Client: My target is an NlpC/P60 domain-containing protein from Spirochaetales: MGIKWNNLMENEKKQFEKMNELDKFIYFLLLQFGSPYGWGKENPESSDCSGAVCMALFAATGLLIRTTADDLYKRVFTVVNPRPTDIRAAFFITKKSGKHGDGYISAGTATHVAGFLEDGVILNSQEPYAKVRRITDVSDWFQRNGHEVAVRGLDREALVRLAGEGKNRYGLDSELNRYFDMGA

My starting nanobody is: EVQLVESGGGLVQPGGSLRLSCAASGFTSNLFIIGWFRQAPGQEREFVALIFWKADPTDYSDSAKGRFTISRDNAKNTVYLQMNSLKPEDTGVYFCAAKPLRDDSREASEYDYWGQGTQVTVSS

Backbone model:
Amino acid sequence: MGIKWNNLMENEKKQFEKMNELDKFIYFLLLQFGSPYGWGKENPESSDCSGAVCMALFAATGLLIRTTADDLYKRVFTVVNPRPTDIRAAFFITKKSGKHGDGYISAGTATHVAGFLEDGVILNSQEPYAKVRRITDVSDWFQRNGHEVAVRGLDREALVRLAGEGKNRYGLDSELNRYFDMGA
Amino acid sequence: EVQLVESGGGLVQPGGSLRLSCAASGFTSNLFIIGWFRQAPGQEREFVALIFWKADPTDYSDSAKGRFTISRDNAKNTVYLQMNSLKPEDTGVYFCAAKPLRDDSREASEYDYWGQGTQVTVSS
């Protein structure tokens, strides 16, 4: 079960506030360990893959977005050869167009994303629970299932531009602010 | 160098409680996992619980869930295992172990650093 931000001791919150952006991103990703996977959710108690990354970005940068894995891949994590000191994520991208569940997905669509904790290590929010995994353990399945893997770094200026288009443009509300105790 | 020192073991009656401590030092980063394992004579080391060093998430074996609580005191660099409702089956040497954050595997072979162990004996 994940740990809600509002339940942290005051000392832990002070330590968090002193971290740089990368360390904040990693810390908040780890807080989601053991959280039940919830499609379309974005809170510490339940989240989907893109929601987990968006929450960690918000905790790290104060910039609020909520969007899909594909939008993160194409518009936010656009740095192709990221350094270990960058905020990074792994993307799992379709190789061919086709039916996926009840819908149609074009080739080159990211269907899954997981944020990096360090080299080769991701927080993977997937059924049934968010887990800390080696990227190779996760990518083998996706590659056998018609995906390629890309590691991308955060384009901070792109994030600023996207968030600046509107705080609630993507349907998010003040619920995230309650979880971060950042005021509403 | 990472160093782990366990304490708090002892003899206790069934239904009793013990709190184990693991004093941890020498970490070069906050990206470590600390675990408790136990070993009965003639058995392999068995996962009990883990906690992320300087973070809050925890995980438990089925046998520990509901009876044991892993926690930490950051000011003392110490990880605790509170063991309640102890049973004779809990008897064994309890080890504190640590690994860099690579995955959340419960396998003892994935842990790099080990303490010397503390004996817990549950008998009437």

Where does it sit?

Consultant: It covers a hydrophobic patch formed by target Leu30, Leu31, Phe33 and Val132, bordered by the charged Glu12, Glu118 and Arg134. Numbering is sequential along each chain, with no antibody scheme. All structures and binding effects here are computed predictions, not laboratory measurements.

Client: Is p.Arg102Ser + p.Asp104Glu an improvement on the start?

Consultant: No, a large predicted regression. Originally, binder Arg102 sits near the like-charged target Arg134, while binder Asp104 touches target Phe33, Lys131 and Val132, hydrogen-bonding to the Val132 backbone. The variant has no reliable placement, and neither CDR3 mutation can be blamed alone. The start remains the working design.

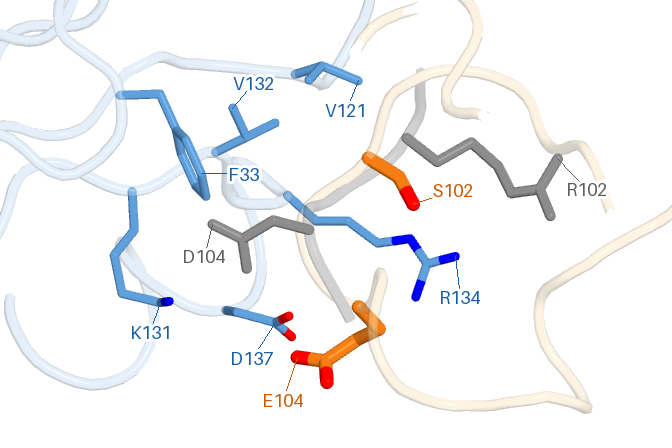
Mutations p.Arg102Ser + p.Asp104Glu are laid onto the earlier pose, with old side chains gray, new ones orange, and target residues including Phe33, Val132 and Arg134 blue. Each close-up shows one of several predicted models, with close polar atoms joined by dashes; the discussion ignores those that don't recur across predictions.

Client: Would you expect p.Leu31Arg to improve, impair or maintain binding?

Consultant: It likely improves it. In CDR1, binder Leu31 only rests against target Glu118. Arginine keeps that contact, touches target Ile26 and forms salt bridges with target Asp23 and Glu118. A polar side chain seems to suit this acidic patch better. This becomes the working design.

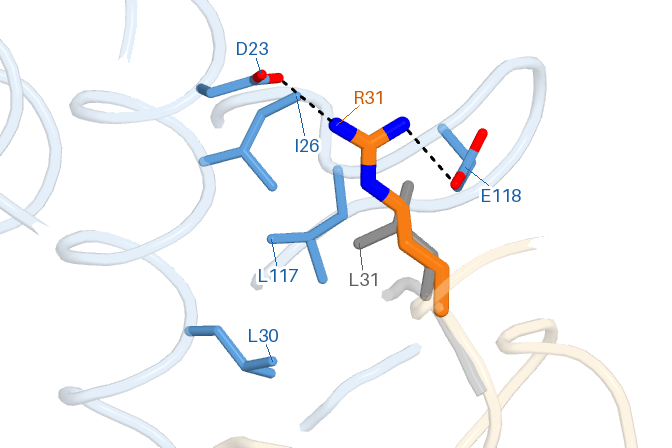
Mutation p.Leu31Arg is shown with target Asp23, Ile26 and Glu118.

Client: Does p.Asp103Tyr hurt binding?

Consultant: Yes, it is predicted to hurt badly. Binder Asp103 lies against target Arg134 and forms a salt bridge with it. With tyrosine, no dependable pose emerges, perhaps because a bulky neutral ring cannot replace that charge pairing. Asp103 stays.

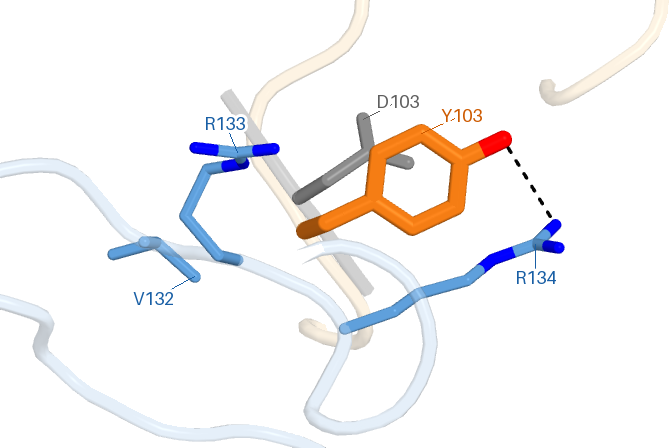
Mutation p.Asp103Tyr is shown with target Val132, Arg133 and Arg134.

Client: Does p.Arg31Met + p.Asp103Phe bind more tightly than the working design?

Consultant: No, far less tightly in the prediction. The pair removes the charges that engage target Asp23, Glu118 and Arg134, and the placement becomes uncertain. The previous round suggests an aromatic at binder position 103 could be enough to do this, so methionine's share is unknown. Neither is kept.

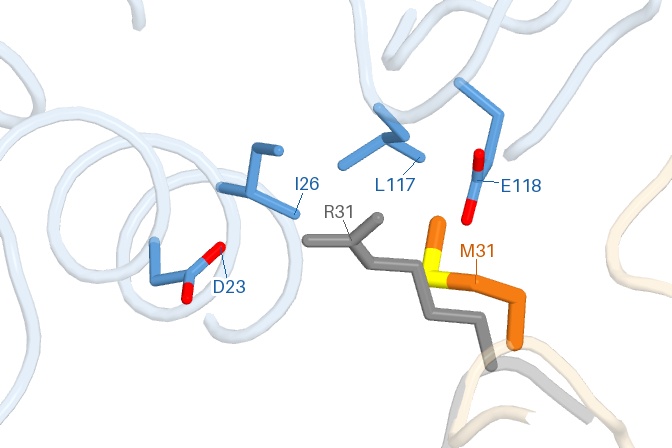
Mutation p.Arg31Met is laid onto the earlier pose beside target Asp23, Ile26 and Glu118.

Client: Does p.Ile33Val + p.Asp56Gly represent an improvement?

Consultant: Yes, a predicted improvement. Binder position 33 makes no steady target contact before or after. Binder Asp56 touches target Leu8 but lies near the like-charged Glu12, whereas glycine has no lasting contact. Nearby in CDR2, Lys54 gains packing on target Ile26 and Tyr27, and Ala55 on Tyr27. Binder Pro57 and Asp103 lose packing on target Leu31 and Arg134, respectively.

Removing repulsion and letting the loop resettle may explain the gain, but neither mutation is tested alone. Both enter the working design.

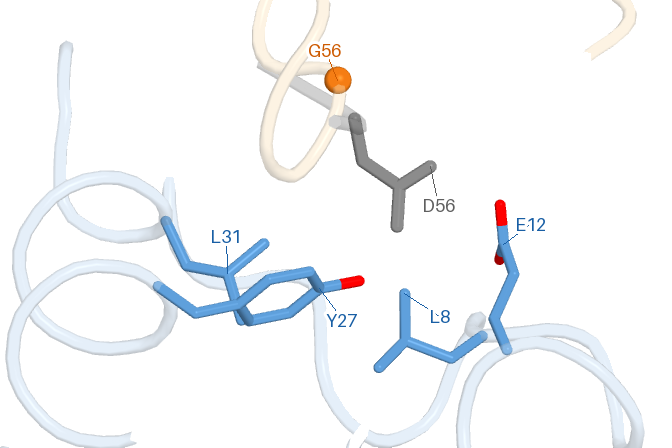
Mutation p.Asp56Gly is shown with target Leu8, Glu12 and Tyr27.

Client: What is your estimate for p.Lys54Ile + p.Asp104Leu?

Consultant: It likely impairs binding severely. Binder position 54 keeps target Tyr27 and trades Ile26 for Asp23. Binder Leu104 still touches target Val132, but loses the hydrogen bonds to its backbone and the contact with Phe33. Binder Phe52 and Asp59 also leave target Phe33. Losing the CDR3 anchor is a plausible cause, though the mutations are not separated. Both are dropped.

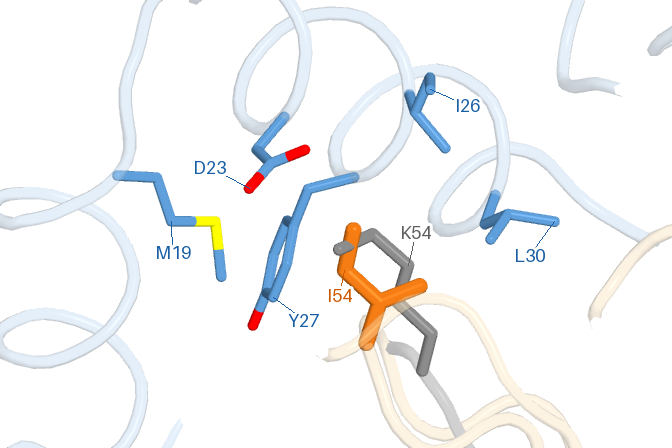
Mutation p.Lys54Ile is shown with target Asp23, Ile26 and Tyr27.

Client: Does p.Arg31Thr hurt?

Consultant: No, predicted binding is essentially unchanged. Threonine gives up the salt bridges with target Asp23 and Glu118, but still touches Glu118 and hydrogen-bonds to it. Binder Pro57 also picks up target Ile3. This suggests that a polar partner for Glu118 is enough, even without a positive charge. The working design keeps Arg31.

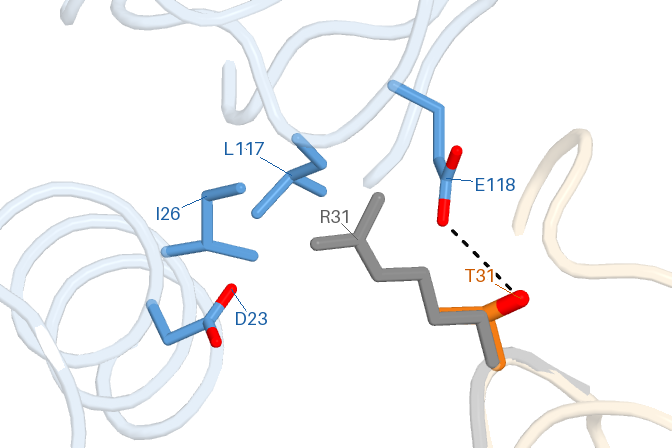
Mutation p.Arg31Thr is shown with target Asp23 and Glu118.

Client: Does the p.Phe52Asn variant bind more tightly?

Consultant: No, it is expected to bind much less tightly. Binder Phe52 nestles against target Leu30, Phe33 and Val132, spanning helix, loop and strand. Small, polar asparagine probably cannot cover that hydrophobic surface, and the variant finds no convincing position. Phe52 stays.

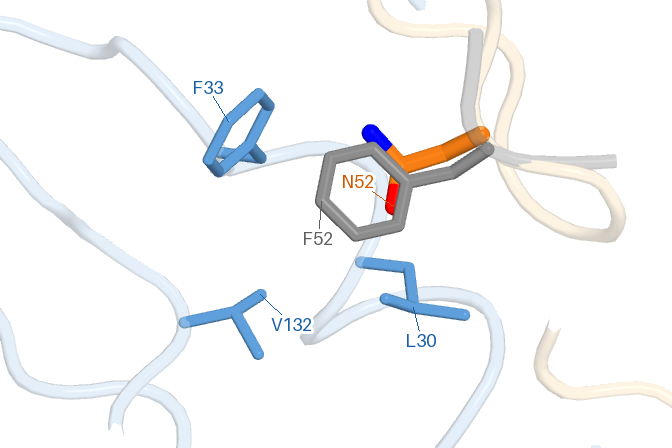
Mutation p.Phe52Asn is shown with target Leu30, Phe33 and Val132.

Client: Is p.Phe52Ser + p.Asp104Gln an improvement?

Consultant: No, a large computed regression, with no trustworthy pose. Serine removes the ring from the target's hydrophobic patch, while glutamine lengthens and neutralizes the side chain that bonds to the target Val132 backbone. Either could account for the loss, and neither is carried forward.

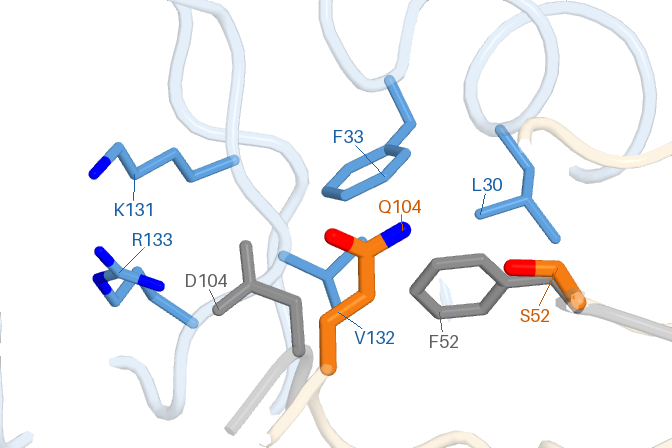
Mutations p.Phe52Ser + p.Asp104Gln are laid onto the earlier pose beside target Leu30, Phe33 and Val132.

Client: Would p.Leu101Tyr improve, impair or maintain binding?

Consultant: It is predicted to impair it greatly. Binder Leu101 rests on target Glu118, whereas tyrosine meets target Leu30 instead. Binder Lys54 loses target Ile26, and binder Ala55 loses target Leu31. The larger ring may disturb how CDR2 sits on the helix. Leu101 stays.

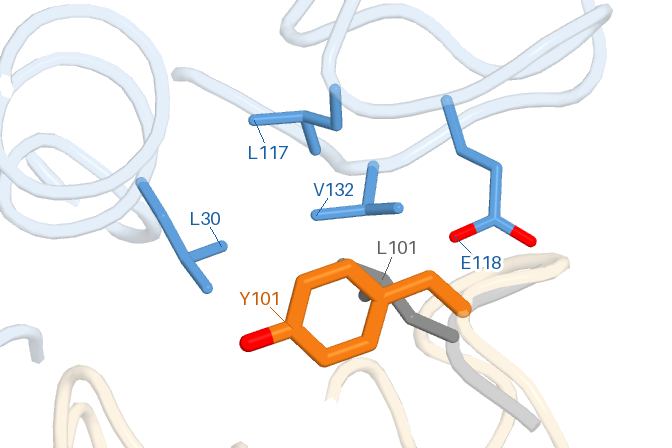
Mutation p.Leu101Tyr is shown with target Leu30, Leu117 and Glu118.

Client: Does p.Asp104His hurt binding?

Consultant: Yes, modelled binding suffers heavily. Binder Asp104 touches target Phe33 and Val132 and bonds to the Val132 backbone through both its main chain and its side chain. Histidine leaves the complex without a reliable arrangement. This round isolates the position, suggesting that a short carboxylate fits the strand edge where a ring does not. Asp104 stays.

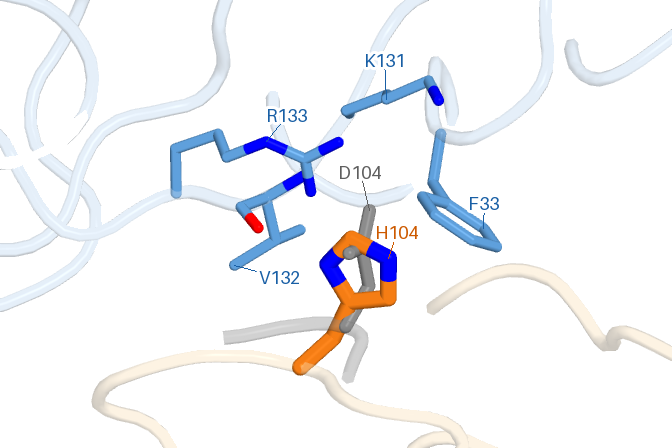
Mutation p.Asp104His is laid onto the earlier pose beside target Phe33, Lys131 and Val132.

Client: Does p.Arg31Lys + p.Phe52Trp bind more tightly than the working design?

Consultant: No, the prediction is for much weaker binding. Both mutations look conservative, yet the variant cannot be placed with confidence. Lysine retains the charge facing target Asp23 and Glu118, while tryptophan may be too large for the space by target Leu30, Phe33 and Val132. Since binder position 31 tolerates threonine, I suspect tryptophan, but the pair cannot prove it. Neither is kept.

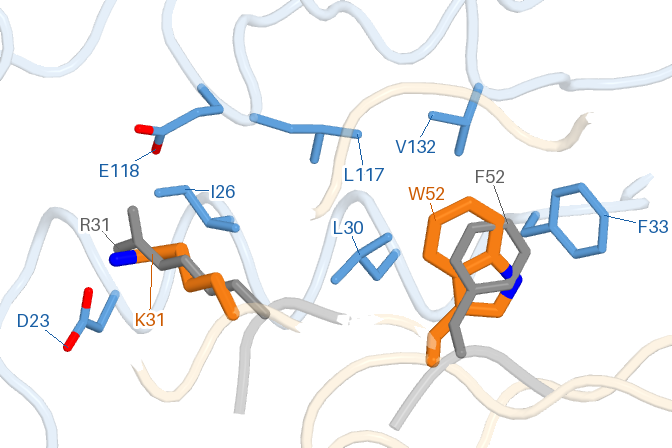
Mutations p.Arg31Lys + p.Phe52Trp are shown with target Asp23, Leu30, Phe33, Glu118 and Val132.

Client: Does p.Pro57Phe represent an improvement?

Consultant: No, a steep predicted regression. Binder Pro57 lies against target Leu30 and Phe33, and phenylalanine yields no clear binding mode. Proline's compact ring restricts the backbone, so the replacement may loosen CDR2 or crowd the patch. Pro57 stays.

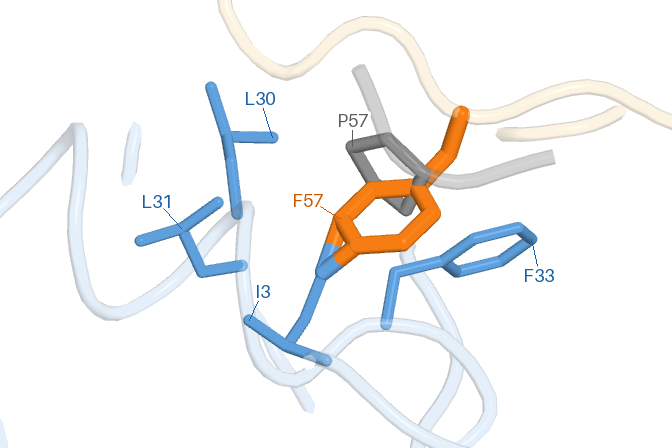
Mutation p.Pro57Phe is shown with target Leu30, Leu31 and Phe33.

Client: What is your estimate for p.Ala55Ile?

Consultant: It likely maintains binding. Both side chains touch target Tyr27, Leu30 and Leu31. Binder Pro57 trades target Leu30 for Leu31, and binder Leu101 gains target Leu117, but binder Lys54 loses target Ile26 and Tyr27. The gains and losses appear to cancel, and Ala55 stays.

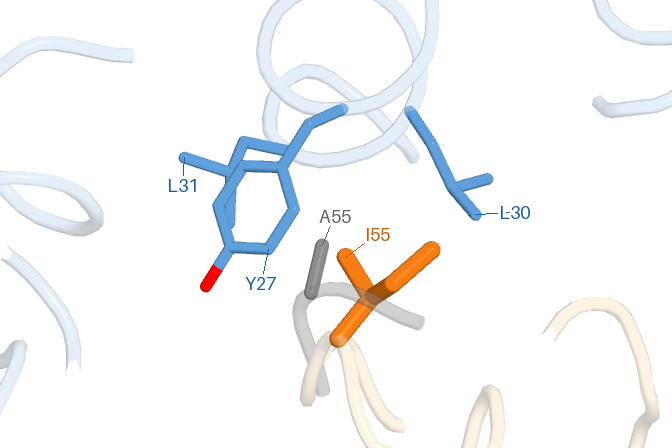
Mutation p.Ala55Ile is shown with target Tyr27, Leu30 and Leu31.

Client: Does p.Asp59Thr + p.Asp104Thr hurt?

Consultant: Yes, it is predicted to hurt severely. Both binder aspartates touch target Phe33, and Asp104 also holds the target Val132 backbone. With the threonines, no credible pose remains. That matches the other Asp104 replacements, so the importance of Asp59 is unresolved. Both mutations are dropped.

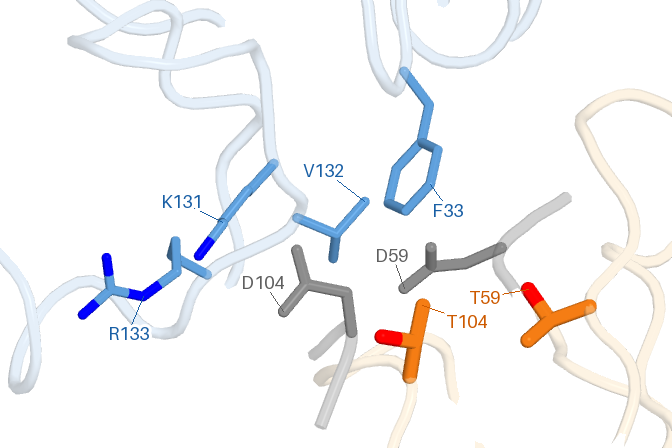
Mutations p.Asp59Thr + p.Asp104Thr are shown with target Phe33, Lys131 and Val132.

Client: Which design comes out best overall?

Consultant: The one carrying p.Leu31Arg + p.Ile33Val + p.Asp56Gly: EVQLVESGGGLVQPGGSLRLSCAASGFTSNRFVIGWFRQAPGQEREFVALIFWKAGPTDYSDSAKGRFTISRDNAKNTVYLQMNSLKPEDTGVYFCAAKPLRDDSREASEYDYWGQGTQVTVSS

It is predicted to bind far better than the start, with moderate confidence in its interface.

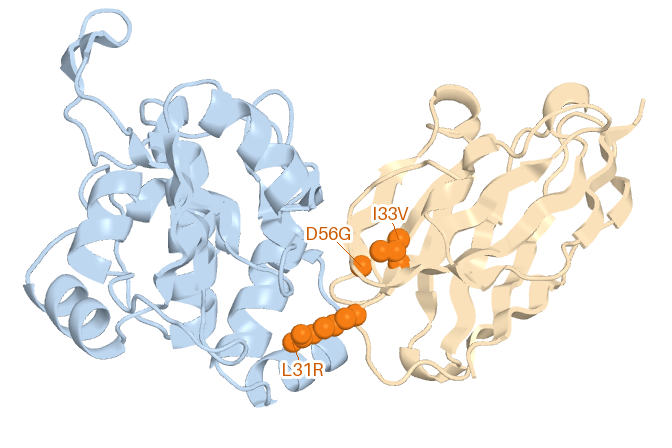
The whole final complex is shown with the target pale blue, the binder pale orange, and side chains differing from the start as orange spheres.

Client: What does this target want from a binder?

Consultant: The predictions favor binder Phe52 and a compact Pro57 on the hydrophobic patch around target Leu30 and Phe33. In CDR3, they favor Asp104 against the target Val132 backbone, Asp103 paired with target Arg134, and leucine over tyrosine at 101. Binder Glu110 and framework Arg72 form modelled salt bridges with target Arg134 and Glu12, respectively, though neither is varied.

Binder position 31 does best with a polar partner for target Glu118, either arginine or threonine, and position 55 accepts alanine or isoleucine. Glycine at binder 56, together with valine at 33, is favored over keeping an acid near target Glu12. The predictions argue against replacing Asp103 or Asp104, making position 52 small and polar, or adding aromatic bulk at 57 or 101.